User: The site's only aromatic residue is a phenylalanine, set among strands rich in isoleucine. It belongs to the target, UPF0235 protein GCM10011342_28160 from Aquisalinus, or possibly one domain of it.

The target sequence is: MPIETIIAVRVQPNASRDAVEGFGPDAAGAPVLRLRITAVPDKGKANKAVVKLLAAATGLPKSAISIIAGDKSRSKTVRFEASPDTVRTALENASKEQGS

The starting 77-residue minibinder is: QPPPAFLAVIRRVKRGGREFYFLFAPDSDRFYLGVRRGGRITYYPAESLASRSAKLVKSLREFIAVAEEFVEEYVRR

Modelled complex:
């Protein structure tokens, strides 16, 4: 059984709040999980904020979450050391609470 | 084409300085190979890996066979 999950993420930096907004298309129509982060678009700060937000949303430790592509991009690929069902459920619940 | 947002990792293979992700998209019931190098990941639908067939790859066993062949050819280049 798979114990890892990959999520395509699109990040909006300089937002008014940190939030998991939910799954949907980006501006180019690509399916992504949309995130808002208050951090400036400095790559180190933005990436740290992304991992922190996703750890809080999933209940996973930060060590179970890594950015595997797009370190310097608003379009990032994130790996979770958790089953697809666990990750999907947690992120969908977080988006209900945090999305607008 | 953009990859699916949500992918299950079947297997990770490190070979020839690259990482290969054998992936399943549960929402579309499709398999993908992800190739990661240089901080980027490129996705190939399983059907594009078997150039002569053009048939939909329907099983995990079929996908693993096609993906392993692709990995071997890819690292040889």
């Amino acid at each position: 059984m798979p114990i890892e999950t990959i999520i395509a993420v699109r990040v909006q930096p300089n937002a008014s709040r940190d939030a998991v907004e939910g799954f949907g298309p980006d501006a180019a129509g690509a399916p992504v999980l949309r995130l808002r982060i208050t951090a400036v678009p400095d790559k180190g700060k933005a990436n740290k904020a992304v991992v922190k937000l996703l750890a809080a949303a999933t209940g996973l430790p930060k060590s179970a979450i890594s950015i595997i592509a797009g370190d310097k991009s608003r379009s990032k690929t994130v790996r979770f050391e958790a089953s697809p069902d666990t990750v999907r459920t947690a992120l969908e619940n977080a988006s209900k609470e945090q999305g607008s | 084409q953009p990859p699916p947002a949500f992918l299950a990792v079947i297997r990770r293979v490190k070979r020839g300085g690259r990482e290969f992700y054998f992936l399943f998209a549960p929402d579309s019931d499709r398999f993908y190979l992800g190739v990661r190098r240089g901080g980027r990941i490129t996705y190939y639908p399983a059907e594009s890996l078997a150039s002569r067939s053009a048939k939909l790859v329907k099983s995990l066993r079929e996908f693993i066979a096609v993906a392993e062949e692709f990995v071997e050819e890819y690292v040889r280049r």

How do they meet?

Expert: The binder's first strand pairs with the target strand carrying Glu4 and Ile6. A loop before it covers target Phe23 and Pro31, and later strands reach target Ile68. All structures and binding changes here are computed predictions, with nothing measured in a lab. Each trial builds on the running best, which changes only when a variant is predicted to beat it.

User: For the first trial, evaluate the effect of the binder mutations Val9Asn/Arg12Met/Tyr21Phe on affinity.

Expert: Predicted affinity decreases. In the first strand, Asn9 adds a hydrogen bond to target Glu4 but leaves Thr5, and uncharged Met12 gives up the salt bridge to Glu4. Phe21 loses target Ile6. Any of these could contribute.

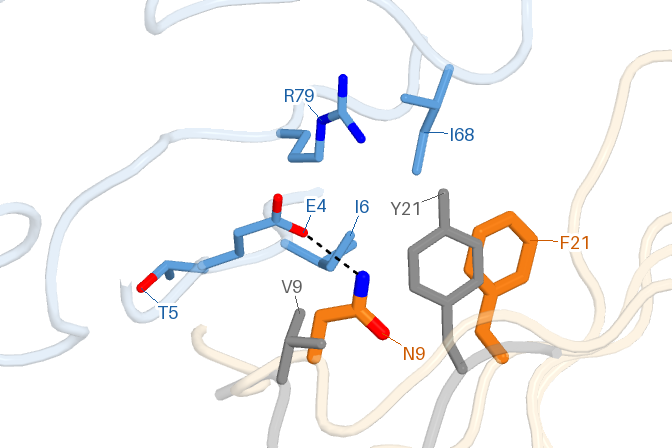
Val9Asn and Tyr21Phe near target Glu4, Ile6 and Ile68, with old side chains gray, new ones orange and target residues blue. Here and below, any dashes link polar atoms that lie close in one sampled model; some don't hold up in repeat predictions, and the text doesn't count them.

User: In the model, does Gly38Asp tighten or loosen the complex?

Expert: Neither. This loop position makes no lasting contact with the target as glycine or aspartate.

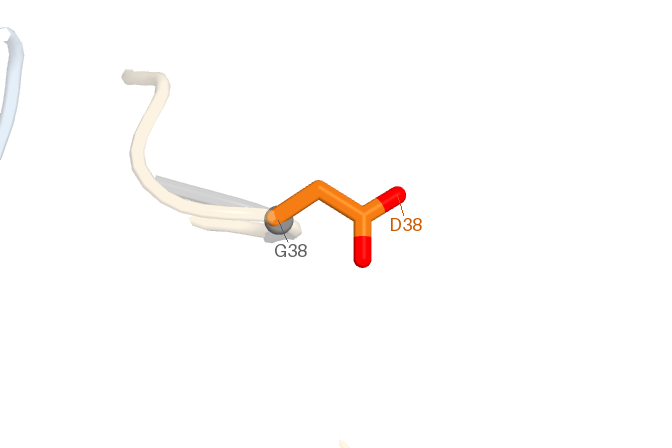
Gly38Asp, with no target residue close enough to draw.

User: I need a binder at least as good as the running best. Does Pro3Phe/Ala5Met/Val9His clear that bar?

Expert: No, it is predicted to fall far short. Phe3 reaches target Ala30, but Met5 loses the backbone hydrogen bond to target Ala8 and contact with Val32. His9 hydrogen-bonds to target Glu4, while binder Arg12's salt bridge disappears. The bulkier residues together may unsettle the pairing.

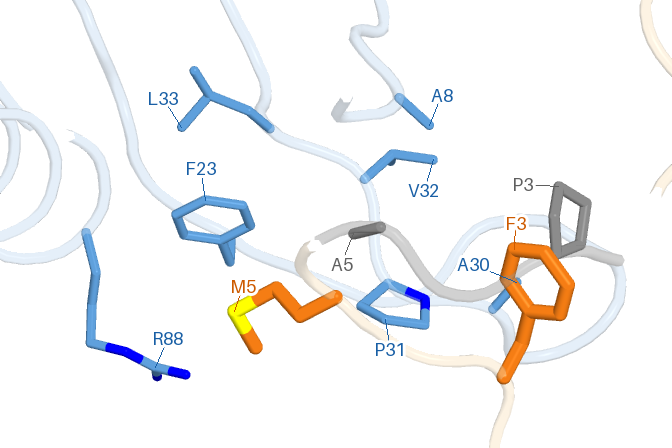
Ala5Met and Pro3Phe near target Ala8, Phe23, Ala30 and Pro31.

User: Is the Ala8Gln variant a weaker or stronger partner?

Expert: Stronger, the prediction says, and it becomes the running best. This first-strand residue stays against target Pro84 and trades target Pro2 for Ile3. Glutamine's longer reach may suit the spot, though binder Ala5 loses its backbone hydrogen bond, so the contacts explain the gain only partly.

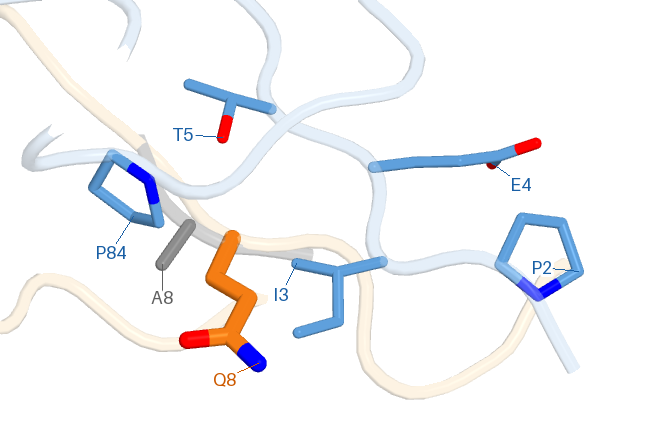
Ala8Gln beside target Pro2, Ile3 and Pro84.

User: Any binding penalty from Arg37Lys?

Expert: None is predicted, and no bonus either. The third-strand position stays positive and out of steady contact with the target.

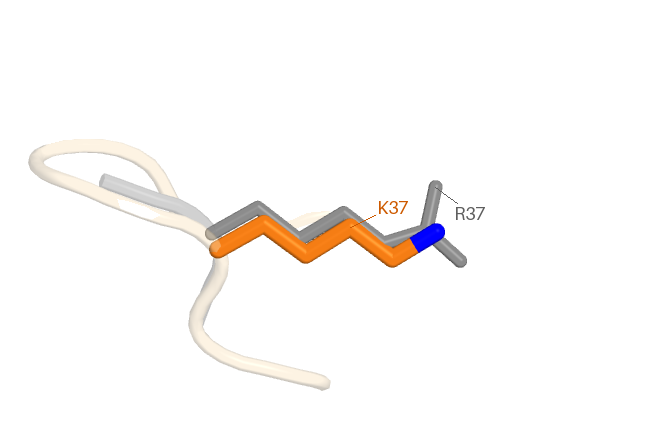
Arg37Lys, with no target residue within drawing range.

User: Pro4Ser/Asp27Asn/Arg36Lys: good idea or bad idea for binding?

Expert: Bad idea in the model; binding drops. Ser4 grazes target Pro31 as proline does, and Lys36 keeps the hydrogen bond to the target's Ile68 backbone. Neutral Asn27 loses its loop's salt bridge to target Arg88, the likeliest cause, though it is not tested alone.

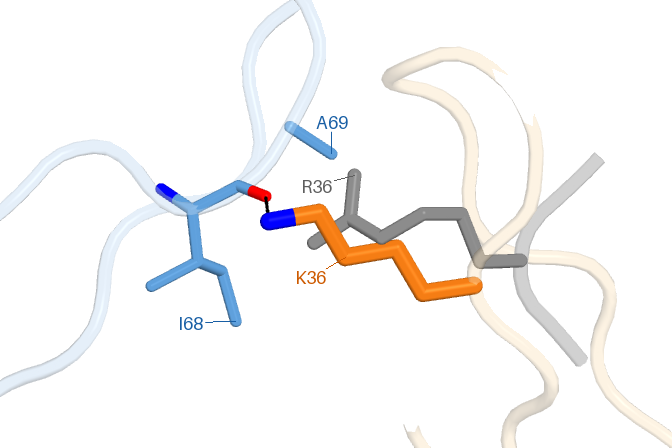
Arg36Lys beside target Ile68 and Ala69.

User: Evaluate the effect of Ala5Met/Tyr21Phe/Leu23Phe on affinity.

Expert: No discernible effect is predicted. Met5 extends to target Ile7, Val32 and Leu33, Phe21 stays on target Ile68, and binder Phe23 leans on target Ile6. The extra hydrophobic contact brings no net gain, so the running best keeps Ala5, Tyr21 and Leu23.

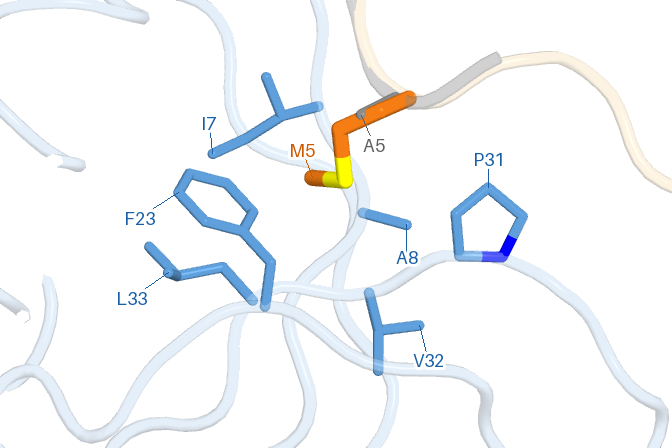
Ala5Met among target Ile7, Phe23, Pro31, Val32 and Leu33.

User: Does Ala65Arg tighten or loosen the modelled complex?

Expert: Neither. Both side chains sit on the binder's helix without engaging the target.

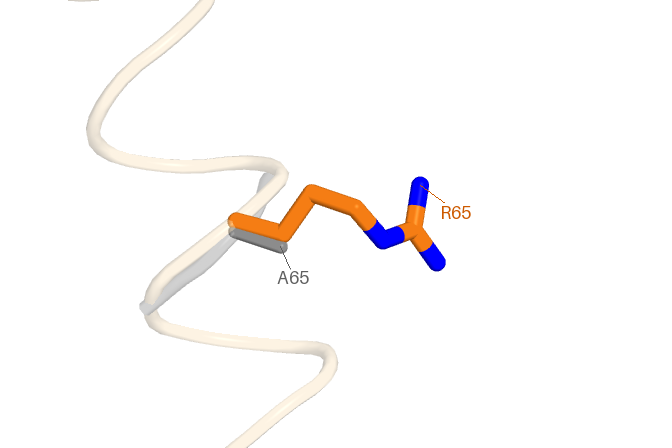
Ala65Arg, with no target residue near enough to show.

User: Does Pro4Gln/Phe6Lys/Tyr43Phe at least match the running best?

Expert: No, it falls far short, and the model cannot place the binder with confidence. Pro4 and Tyr43 only brush the target, whereas Phe6 nestles against target Ile7, Phe23, Val87 and Arg88. A positive lysine in that largely oily pocket, beside an arginine, is the main suspect.

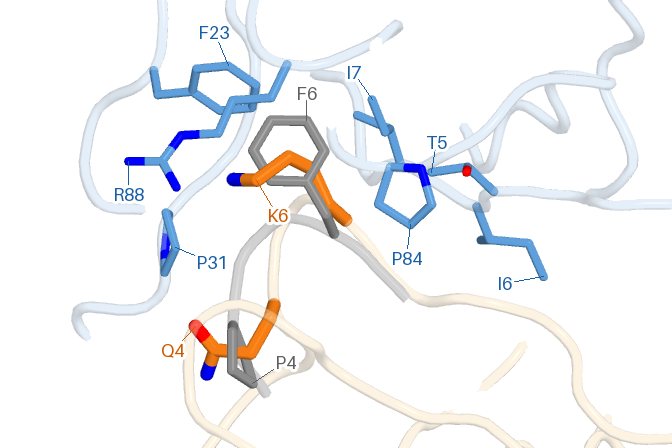
Phe6Lys and Pro4Gln near target Ile7, Phe23, Pro31 and Arg88.

User: Is Leu7Met/Gln8Ile/Val9Asn a weaker or stronger partner?

Expert: Much weaker, by prediction. Met7 and Asn9 keep the backbone hydrogen bonds to target Ile6 and Glu4, and Asn9 adds another to Glu4. However, Ile8 loses target Ile3, and binder Phe6 slips off target Phe23 and Val87. Altering this stretch of strand may shift its neighbour in the pocket.

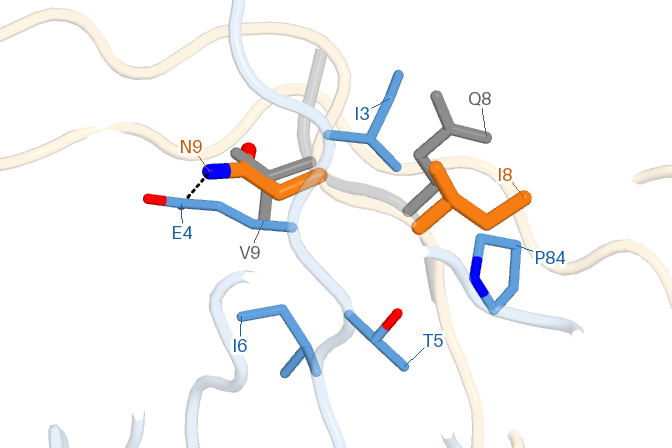
Val9Asn and Gln8Ile near target Ile3, Glu4, Ile6 and Pro84.

User: Any penalty from Pro3Ile/Phe6Val/Leu23Glu?

Expert: Yes, a large predicted one. Binder Ile3 still just grazes target Pro31. Val6 reaches target Ile7, Phe23, Pro84 and Arg88 but may underfill the pocket, while Glu23 puts a charge near hydrophobic target Ile6. The blame cannot be divided.

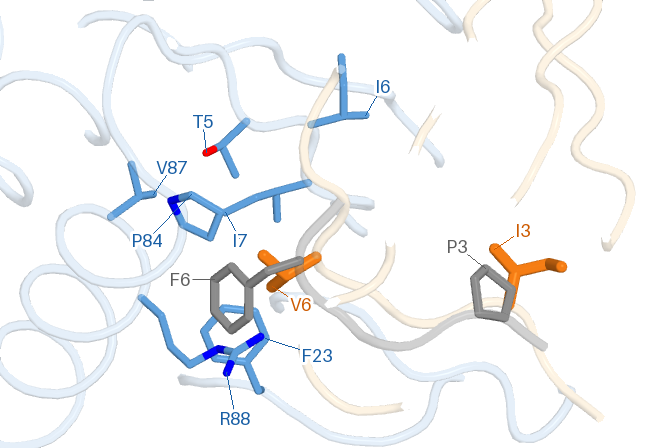
Phe6Val and Pro3Ile, with target Ile7, Phe23, Pro84 and Arg88.

User: Gln1Ser/Phe6Ile/Leu56Pro: good idea or bad idea?

Expert: Good idea; computed affinity rises, making this the running best. Binder Ile6 keeps target Ile7, Phe23 and Arg88, exchanging Thr5 and Val87 for Pro84, and binder Ala5 regains its backbone bond to target Ala8. Ser1 and Pro56 have no steady target contact, so isoleucine's fit is the plausible, unisolated cause. The valine variant has the same pocket partners, so those alone cannot explain it.

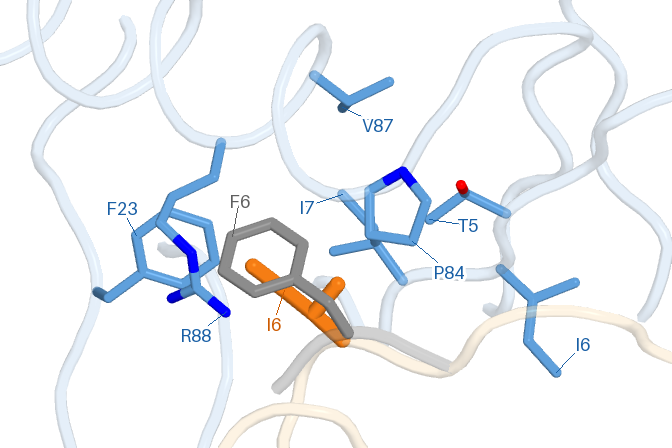
Phe6Ile among target Ile7, Phe23, Pro84, Val87 and Arg88.

User: Evaluate the effect of Gly34Ala on affinity.

Expert: Predicted affinity is about the same. This third-strand position stays off the target, and packing around target Ile6 and Ile68 merely reshuffles.

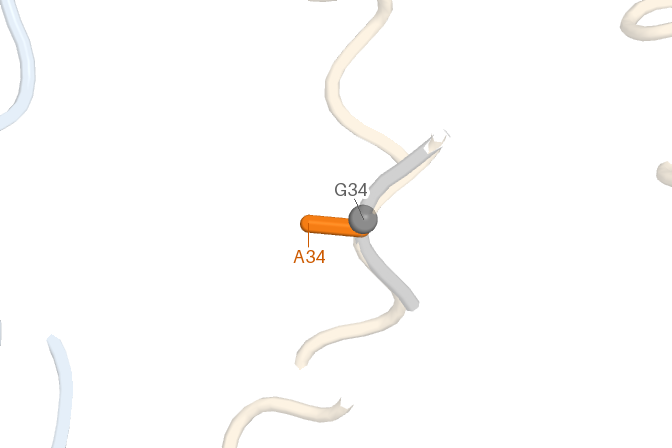
Gly34Ala, with no target residue close enough to appear.

User: Does Ile6Arg tighten or loosen the modelled complex?

Expert: It loosens it greatly, leaving no reliable binding arrangement. This mutation stands alone, so binder position 6 clearly matters. Arginine probably fails by bringing charge against target Ile7 and Phe23, and like charge near Arg88, echoing the lysine variant.

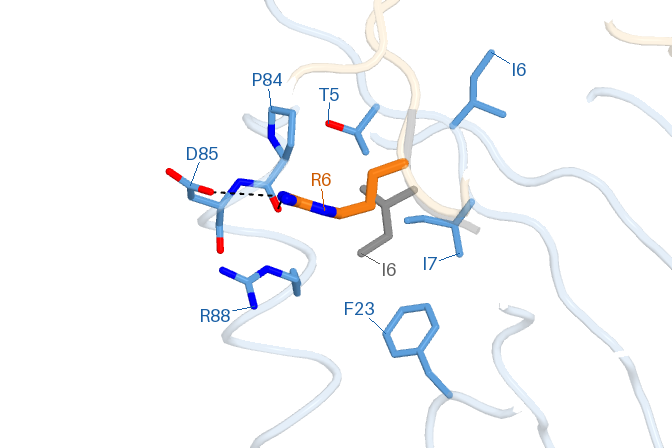
Ile6Arg near target Ile7, Phe23, Pro84 and Arg88.

User: Does Val9Asn/Tyr21Phe/Pro26Val clear the bar set by the running best?

Expert: No, its prediction falls short. Phe21 keeps target Ile68, and Val26, in a loop, only skims target Pro84. Asn9 again hydrogen-bonds to target Glu4, while binder Arg12's salt bridge vanishes, as it does with His9. A polar residue here may compete for that glutamate, although the variant with Leu7Met and Gln8Ile shows no such loss.

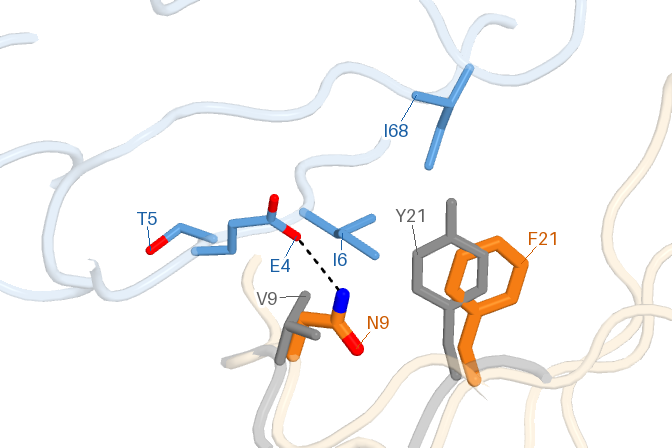
Val9Asn and Tyr21Phe near target Glu4, Thr5, Ile6 and Ile68.

User: Is Ala5Arg/Arg12His/Arg36Gly a weaker or stronger partner?

Expert: Far weaker, it appears from the model. Arg5 loses the backbone bond to target Ala8 and contact with Val32, His12 loses the salt bridge to target Glu4, and Gly36 cannot reach the target's Ile68 backbone. These losses may add up.

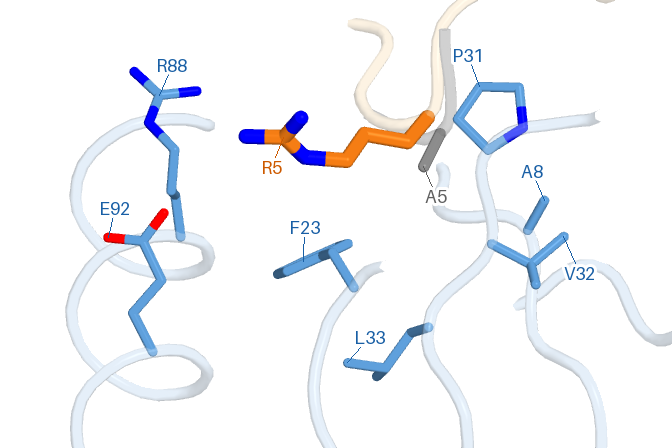
Ala5Arg near target Ala8, Phe23, Pro31 and Val32.

User: Any penalty from Pro2Arg/Gln8His/Arg36Gln?

Expert: None, and no bonus, in the prediction. Arg2 leaves target Pro31 but hydrogen-bonds to the target's Ala28 backbone. His8 stays on target Pro84 and bonds to the Glu4 backbone, while Gln36 preserves the bond to target Ile68. The new hydrogen bonds bring no net advantage.

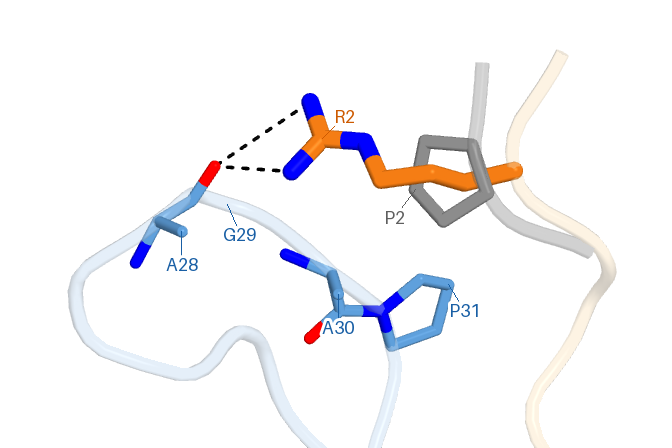
Pro2Arg beside target Ala28, Gly29, Ala30 and Pro31.

User: Arg36Val: good idea or bad idea?

Expert: Neither, really; predicted binding holds steady. Valine cannot make the side-chain hydrogen bond to the target's Ile68 backbone and only brushes that residue. That bond therefore looks dispensable, pointing suspicion toward the mutations that accompany Arg36Gly.

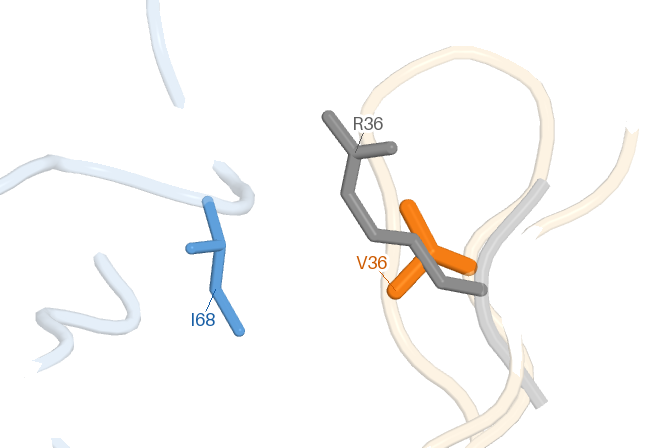
Arg36Val beside target Ile68.

User: Evaluate the effect of Ile6Ala/Gln8Ala/Arg36Glu on affinity.

Expert: Predicted affinity decreases sharply. Ala6 retains target Ile7 but loses Phe23, Pro84 and Arg88. Binder Ala8 still touches target Pro84 but undoes an earlier gain, and Glu36 loses target Ile68. The emptied pocket is probably the largest cost, though it is not isolated.

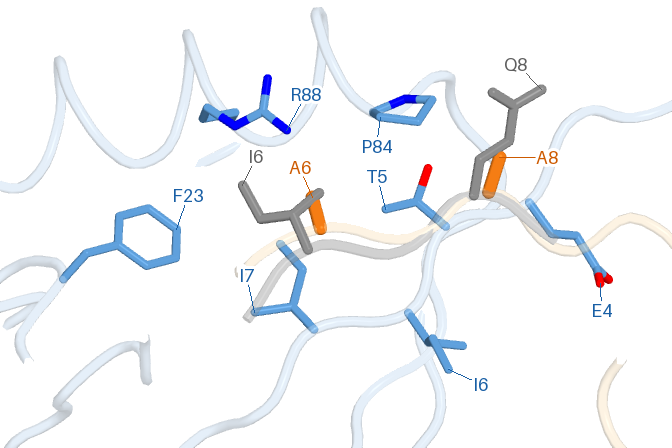
Ile6Ala and Gln8Ala near target Ile7, Phe23, Pro84 and Arg88.

User: Which design comes out best, and what does this target want?

Expert: The best carries Gln1Ser/Phe6Ile/Ala8Gln/Leu56Pro. It is predicted to bind better than the start, with a confidently modelled interface.

Its sequence is: SPPPAILQVIRRVKRGGREFYFLFAPDSDRFYLGVRRGGRITYYPAESLASRSAKPVKSLREFIAVAEEFVEEYVRR

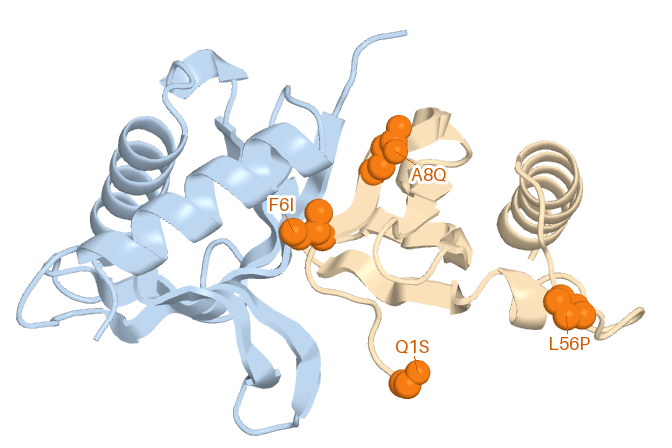
The final complex, with the target pale blue, the binder pale orange and side chains that differ from the start as orange spheres.

The predictions favor a paired strand, with binder Ala5, Leu7 and Val9 making backbone hydrogen bonds to target Ala8, Ile6 and Glu4. Binder position 6 needs a substantial hydrophobic side chain against target Ile7 and Phe23: isoleucine appears in the best design, and phenylalanine also serves. Glutamine beats alanine at position 8, beside target Pro84. Designs also fare better when binder Arg12 and Asp27 keep their salt bridges to target Glu4 and Arg88, and when position 23 stays hydrophobic near target Ile6, though none of these is tested alone. Position 36 is fairly tolerant, and single mutations away from the interface change little.

Above all, the predictions argue against positive charge at position 6. Small residues there, and polar replacements for Val9, appear only in poorer combinations and are best avoided too.